Interviewer: The target is a carrier domain-containing protein from Bacteroidota, possibly just one domain of it.

Its sequence is: MCEKIILQRISDLSDTIVSDIKIDYSFEDDLKFDNLDLAELFMDLEAKLKITMDYNMLYEIKTVGDLILYIKKIN

The starting minibinder is: SRLERMLERLERRARSLPRFDDRLLEYLEIFREDLSLIEGGKASPEEEERSESKMYILFPAIMEYIERVIRESGGEEEEEEEEEEEERRRRR

Co-folded model of the target and the binder:
């Protein structure tokens, strides 16, 4: 499942361990990601999951759940 | 081209940083790679569009990062005050 990979990559780019990451966590407020952090996450996920992501989604994806849902739609 | 001017602006702003920044260099290289792919003319239209869209998203994100690093270094406010005073003196 891609969700496990997504959570692991989020944990790798943050100070938050996988078990503490909740689906409703905000990238900006809870995980303290700036736009460049989120762009790095996108690039990492593209490589790991072998997918192509739309970078305009940086402005639409606010929570961990938003990212997971988006990736499920394009995977 | 417009995309080349965006890269030149990023590189110029990056020279204002008070110290070496590996993260910034990595993102500038990614930006350069996307530009090279577009200018090379061998990528598919879809690949070029993706690269161009990525450059438009990265440009403001990288600029915001640079501005934050300068501000957090503690020299931004002092540097701005000195630049304003210097500009006033040059106008006299």
């Amino acid at each position: 499942m891609c969700e496990k990979i997504i959570l692991q990559r989020i944990s790798d780019l943050s100070d938050t361990i996988v078990s503490d990451i909740k689906i409703d966590y905000s990238f900006e407020d809870d995980l303290k990601f700036d736009n460049l952090d989120l762009a790095e996450l996108f690039m990492d996920l593209e490589a790991k999951l072998k997918i192509t992501m739309d970078y305009n989604m940086l402005y639409e994806i606010k929570t961990v759940g938003d990212l997971i849902l988006y990736i499920k739609k394009i995977n | 081209s417009r995309l080349e001017r965006m890269l030149e602006r990023l590189e110029r702003r990056a020279r204002s940083l008070p110290r070496f920044d590996d993260r910034l260099l990595e993102y500038l290289e990614i930006f350069r790679e996307d530009l090279s792919l577009i200018e090379g003319g061998k990528a598919s239209p879809e690949e070029e569009e993706r690269s161009e869209s990525k450059m438009y998203i990265l440009f403001p994100a990288i600029m915001e990062y640079i501005e934050r690093v300068i501000r957090e270094s503690g020299g931004e406010e002092e540097e701005e005050e000195e630049e304003e005073e210097e500009e006033r003196r040059r106008r006299r």

All the structures and binding effects we discuss come from computational prediction, not from laboratory measurement.

What does p.Ile57Val do to the binder?

Designer: It is predicted to stabilize the complex greatly. The starting design has no reliable placement on the target, whereas Val57, in the binder's third helix, nestles against target Tyr55, Leu58 and Tyr59. Valine is one carbon smaller than isoleucine, so this hydrophobic patch may have little room to spare. This becomes the best design so far.

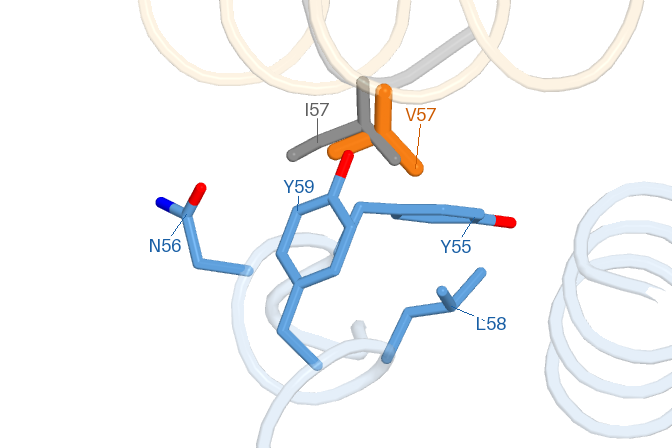
The p.Ile57Val site beside target Tyr55, Asn56, Leu58 and Tyr59, with the old side chain gray, the new one orange and target residues blue. These views use one predicted model apiece and draw its polar contacts as dashes; the description keeps to bonds found in a majority of the models.

Interviewer: Building on that, what about p.Arg91Gln?

Designer: Predicted binding is essentially unchanged. Neither side chain, near the end of the binder's fourth helix, keeps in touch with the target, so the charge seems dispensable. Arg91 stays.

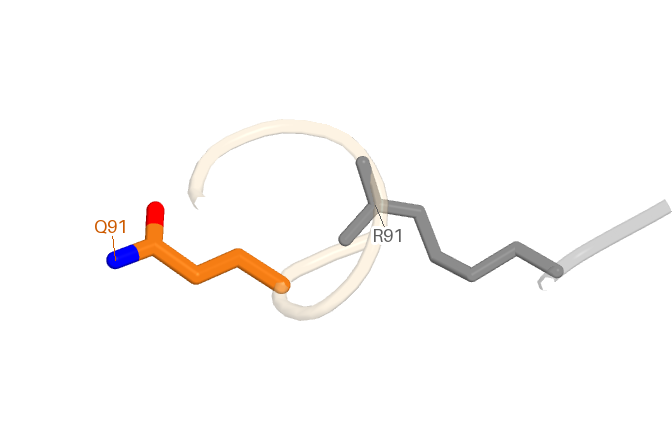
The p.Arg91Gln site, with the old binder overlaid on the new pose and no target residue near enough to draw.

Interviewer: And p.Pro60Ala/p.Glu86Asp?

Designer: The pair is expected to help, and both mutations are carried forward. Binder position 60 only grazes target Tyr59 before and after, and position 86 makes no lasting contact. Replacing a proline restores a backbone hydrogen-bond donor, which might steady the third helix, but neither mutation is tested alone.

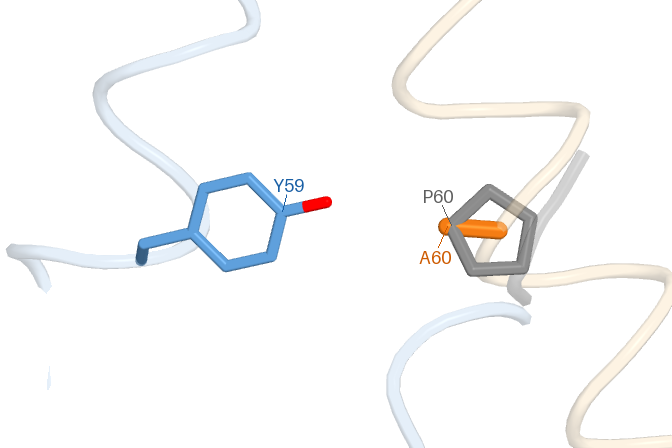
The p.Pro60Ala site beside target Tyr59.

Interviewer: How does p.Tyr27Ala/p.Tyr65Arg/p.Arg68Asn fare?

Designer: It is a far better predicted binder and becomes the best design so far. In the binder's third helix, Tyr65 rests on target Leu36. Arg65 keeps that contact and adds salt bridges to target Asp34 and Asp37, while Asn68 gives up the bridge Arg68 makes to Asp34.

In the second helix, Tyr27 lies against target Leu36, Glu40 and Met43 and hydrogen-bonds to Glu40. Ala27 retains only Leu36, and binder Arg23 now leans on Glu40. Arginine plausibly suits this acidic surface, though the gain belongs to the mutations as a group.

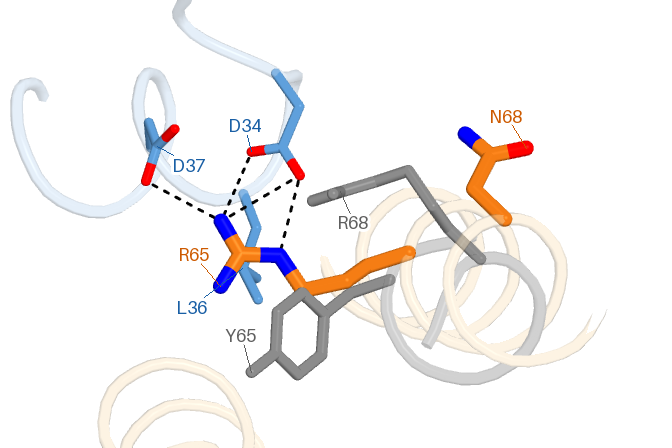
The p.Tyr65Arg and p.Arg68Asn sites with target Asp34, Leu36 and Asp37.

Interviewer: What happens with p.Arg65Lys?

Designer: It is predicted to impair binding severely, so Arg65 remains. Lysine still touches target Leu36 and pairs with Asp34, but loses Asp37. Positive charge alone appears insufficient: arginine's broad guanidinium group can span neighboring carboxylates more readily than lysine's compact amine.

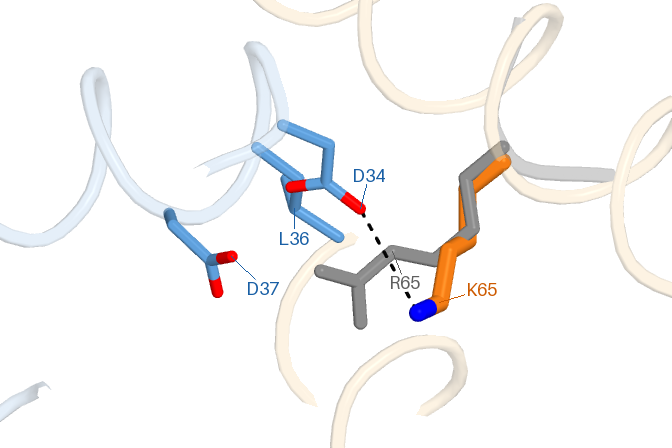
The p.Arg65Lys site with target Asp34, Leu36 and Asp37.

Interviewer: What does p.Leu28Ile bring?

Designer: It is predicted to improve binding, giving a new best design so far. Position 28, in the binder's second helix, has no persistent target contact with either residue, but binder Ile62 now settles against target Leu36. The effect may be indirect, through the way the binder's helices fit together.

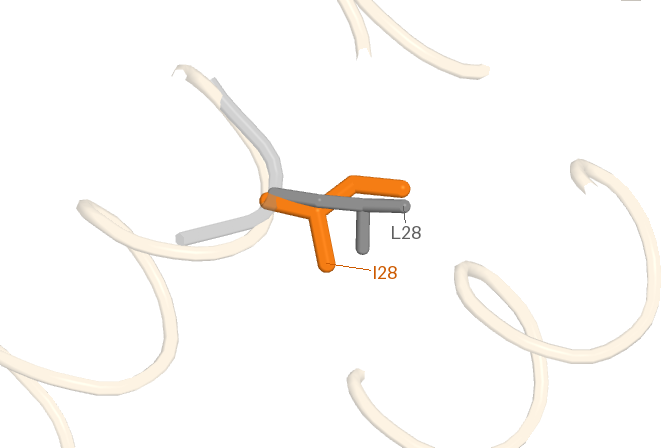
The p.Leu28Ile site, with no target residue close enough to show.

Interviewer: And p.Leu25Gln, in the same helix?

Designer: It is expected neither to help nor to hurt, and it is not kept. Neither the hydrophobic leucine nor the polar glutamine engages the target.

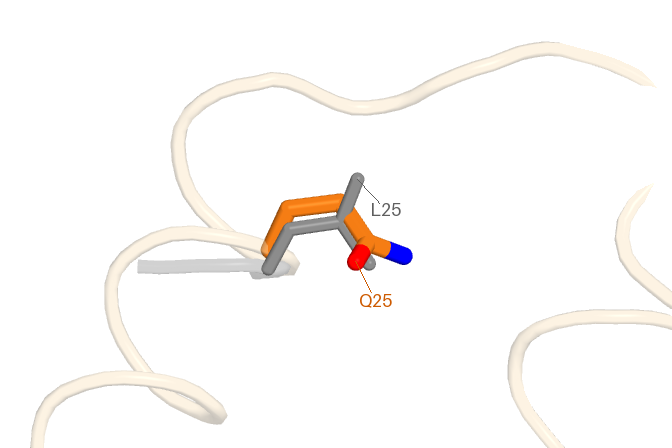
The p.Leu25Gln site, with no target residue in drawing range.

Interviewer: How about p.Asp21Pro/p.Asp22Arg/p.Gly75Leu?

Designer: That variant is predicted to destabilize the complex sharply and is dropped. Binder position 21 is in a loop, 22 in the second helix and 75 in the third. None holds on to the target before or after, so the contacts don't explain the loss.

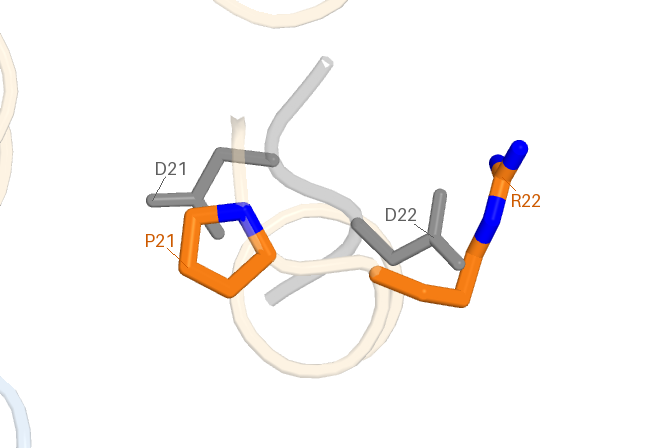
The p.Asp21Pro and p.Asp22Arg sites, with no target residue near enough to appear.

Interviewer: What about p.Glu11Asp/p.Asp21Pro?

Designer: This is also a much poorer predicted binder, and we leave it behind. Position 11, in the binder's first helix, lacks stable target contact with either residue, as does 21. Pro21 is common to this variant and the previous one. Aspartate just before a helix often caps it, and proline could remove that cap and restrict the loop, but the mutation is never isolated.

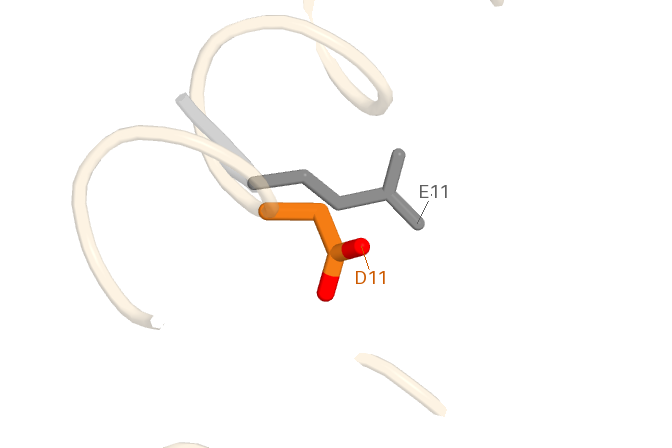
The p.Glu11Asp site, with no target residue close enough to draw.

Interviewer: What is the effect of p.Glu64Gln?

Designer: Predicted binding stays about level, so Glu64 is retained. From the binder's third helix, either side chain hydrogen-bonds to target Asn35, suggesting that this bond needs no charge. Binder Ile62 loses its contact with target Leu36, at no evident cost here.

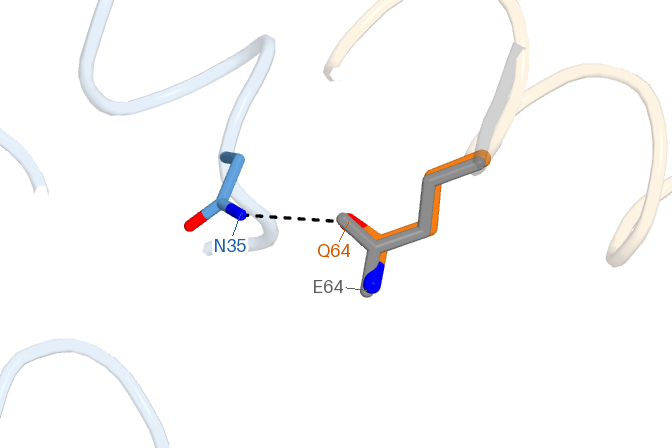
The p.Glu64Gln site beside target Asn35.

Interviewer: And p.Arg65Ser?

Designer: It is expected to hurt and is not adopted. The short serine forms no salt bridges and only brushes target Asp34 and Leu36, while binder Ile62 also leaves Leu36. Binder Arg23 trades its salt bridge with target Glu40 for one with Asp34, and touches Leu36. That may partly compensate, which could be why serine costs less than lysine.

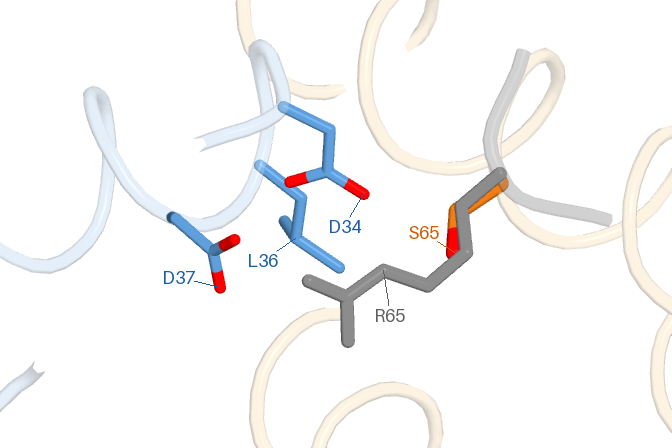
The p.Arg65Ser site with target Asp34, Leu36 and Asp37.

Interviewer: Where does p.Arg50Ala/p.Ser53Tyr/p.Arg65Thr lead?

Designer: To a far poorer predicted binder, which is discarded. The variant has no dependable pose, so I can only say what it replaces along the third helix: Arg50's light touch on target Thr52, Ser53's hydrogen bond to target Asn56, and Arg65's salt bridges and packing. Losing Arg65 is a likely contributor, but the other mutations may matter too.

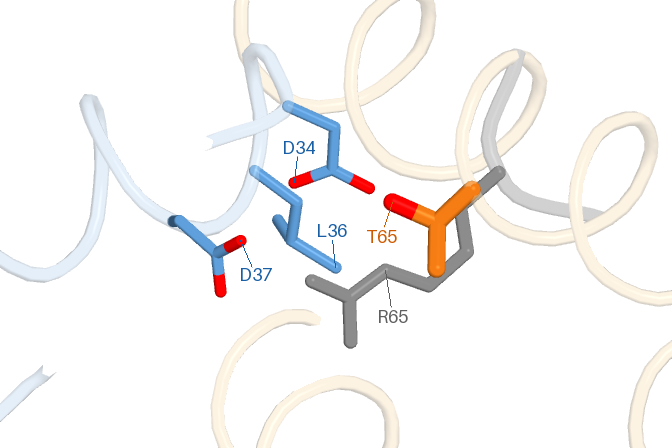
The p.Arg65Thr site with target Asp34, Leu36 and Asp37, the variant overlaid on the earlier design's pose.

Interviewer: What does p.Ala61Leu do?

Designer: It is predicted to impair binding heavily, so Ala61 stays. Both residues sit against target Asn35 and Leu36. With leucine, however, binder Val57 loses target Leu58 and Tyr59, and binder Glu64 loses its hydrogen bond to Asn35. Binder Arg23 gains a hydrogen bond to the backbone of target Leu13, while binder Glu26 comes close to the similarly charged target Glu40. I infer that the extra bulk pushes the third helix out of its seat.

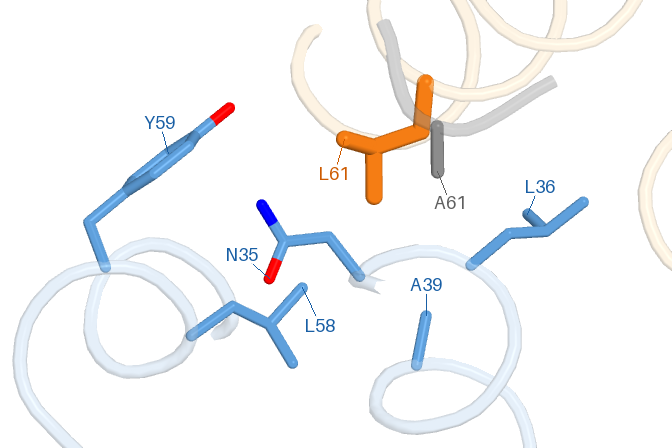
The p.Ala61Leu site among target Asn35, Leu36, Ala39, Leu58 and Tyr59.

Interviewer: What about p.Arg65Tyr, restoring the starting residue?

Designer: The reversion is predicted to destabilize the complex greatly and is rejected. Tyrosine still lies on target Leu36, but cannot form salt bridges with Asp34 and Asp37, and binder Ile62 slips off Leu36. This isolates position 65 and suggests that covering Leu36 is not enough without engaging the aspartates around it.

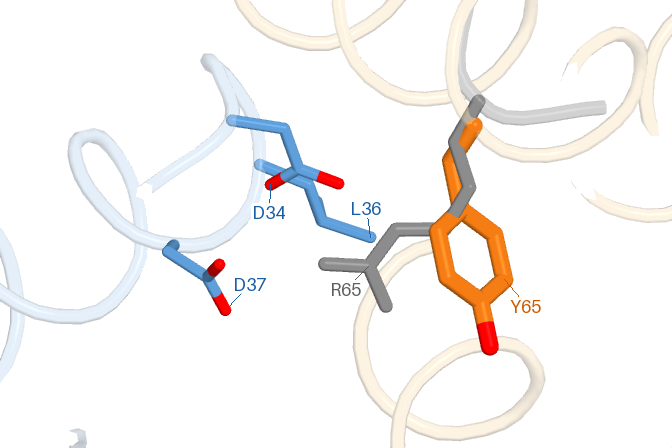
The p.Arg65Tyr site with target Asp34, Leu36 and Asp37.

Interviewer: How does p.Ile62Val turn out?

Designer: It is expected to hurt, so we keep Ile62. In the binder's third helix, isoleucine packs against target Leu36, which the shorter valine scarcely reaches. That may explain the loss, although p.Glu64Gln sheds the same contact harmlessly, so isoleucine could also be supporting the binder's own packing.

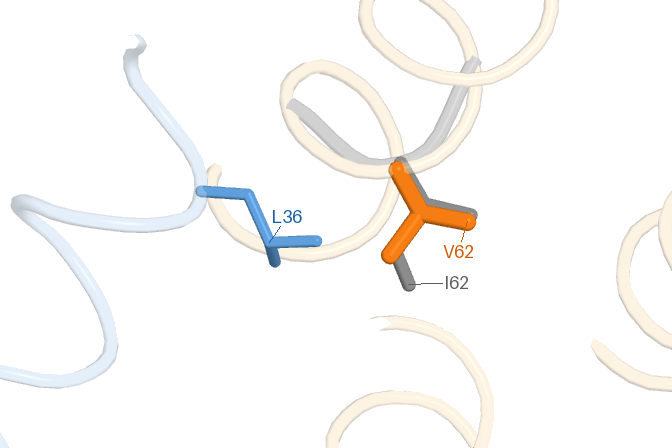
The p.Ile62Val site beside target Leu36.

Interviewer: And the same substitution at another position, p.Ile38Val?

Designer: It makes little difference to predicted binding, and Ile38 stays. This second-helix position has no sustained contact with the target either way and seems to tolerate the trim.

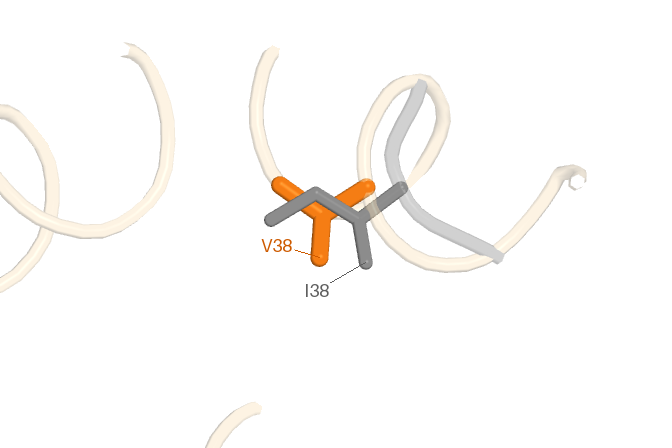
The p.Ile38Val site, with no target residue near enough to show.

Interviewer: What comes of p.Arg23Asn/p.Lys54Leu/p.Ala60Trp?

Designer: The combination is predicted to impair binding drastically and is set aside. No trustworthy pose emerges. It removes binder Arg23, which forms a salt bridge with target Glu40, and Lys54, which lies along target Met43 and Tyr55. It also puts a large ring where Ala60 just skims target Tyr59. Lost charge, altered packing or crowding could each be responsible.

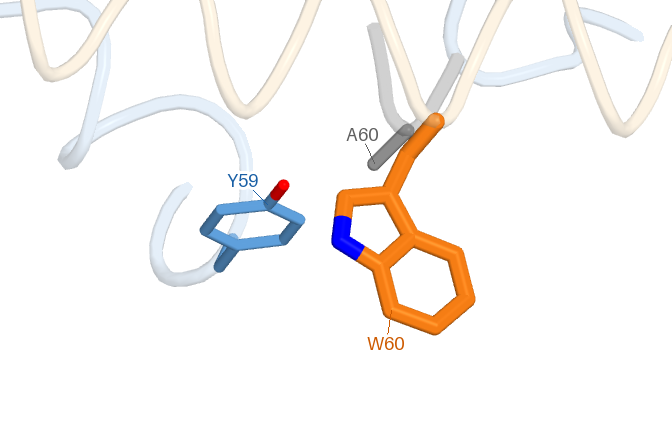
The p.Ala60Trp site beside target Tyr59, the variant overlaid on the earlier design's pose.

Interviewer: And p.Ser53His/p.Val57Trp/p.Ala61Ile?

Designer: It is expected to hurt badly and is not kept. The binder cannot be placed with confidence. Each mutation enlarges a small third-helix residue that meets the target: Ser53 at Asn56, Val57 at Tyr55, Leu58 and Tyr59, and Ala61 at Asn35 and Leu36. Crowding would fit the results for Ile57 and Leu61, though no single mutation can be blamed.

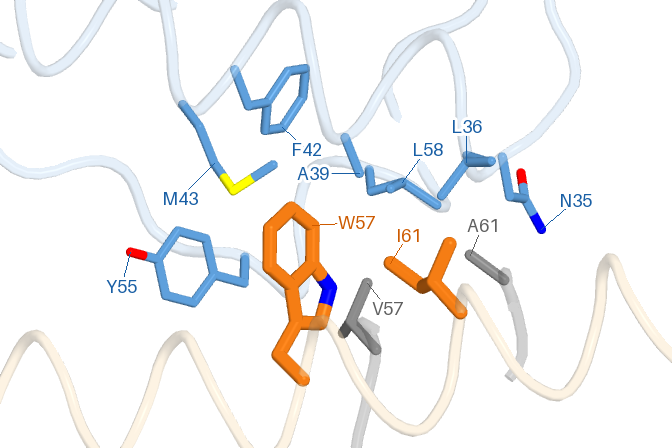
The p.Val57Trp and p.Ala61Ile sites among target Asn35, Leu36, Ala39, Phe42, Met43, Tyr55 and Leu58.

Interviewer: Which design is best overall?

Designer: The one reached with p.Leu28Ile, which carries p.Tyr27Ala/p.Leu28Ile/p.Ile57Val/p.Pro60Ala/p.Tyr65Arg/p.Arg68Asn/p.Glu86Asp. It is a far better predicted binder than the start, with a confidently modelled interface.

Its sequence is: SRLERMLERLERRARSLPRFDDRLLEAIEIFREDLSLIEGGKASPEEEERSESKMYVLFAAIMERIENVIRESGGEEEEEEEEEEDERRRRR

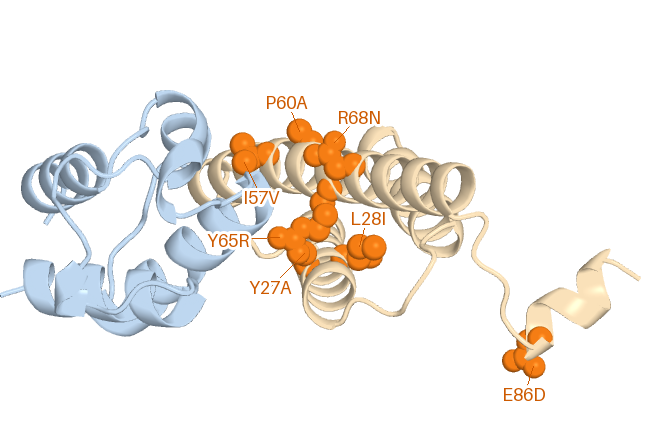
The whole final complex, with the target pale blue, the binder pale orange and side chains that differ from the start as orange spheres.

Interviewer: So what does this target want from a binder?

Designer: The predictions favor a closely fitting third helix with small residues facing the target: valine at binder position 57 against target Tyr55, Leu58 and Tyr59, and alanine at 61 against target Asn35 and Leu36. They strongly favor arginine at 65, reaching target Asp34 and Asp37 while resting on Leu36, and prefer isoleucine to valine at 62. Position 64 can offer target Asn35 either glutamate or glutamine as a hydrogen-bond partner.

Other binder contacts are modelled but not tested singly: Ser53 with target Asn56, Lys54 with Met43 and Tyr55, and, from the second helix, Arg23 with Glu40, Ala27 with Leu36 and Ile30 with Met43. Away from the target, isoleucine is preferred to leucine at 28.

The predictions argue against extra bulk at 57 or 61 and against replacing Arg65, even with lysine. More tentatively, they discourage proline in the binder's loop at 21.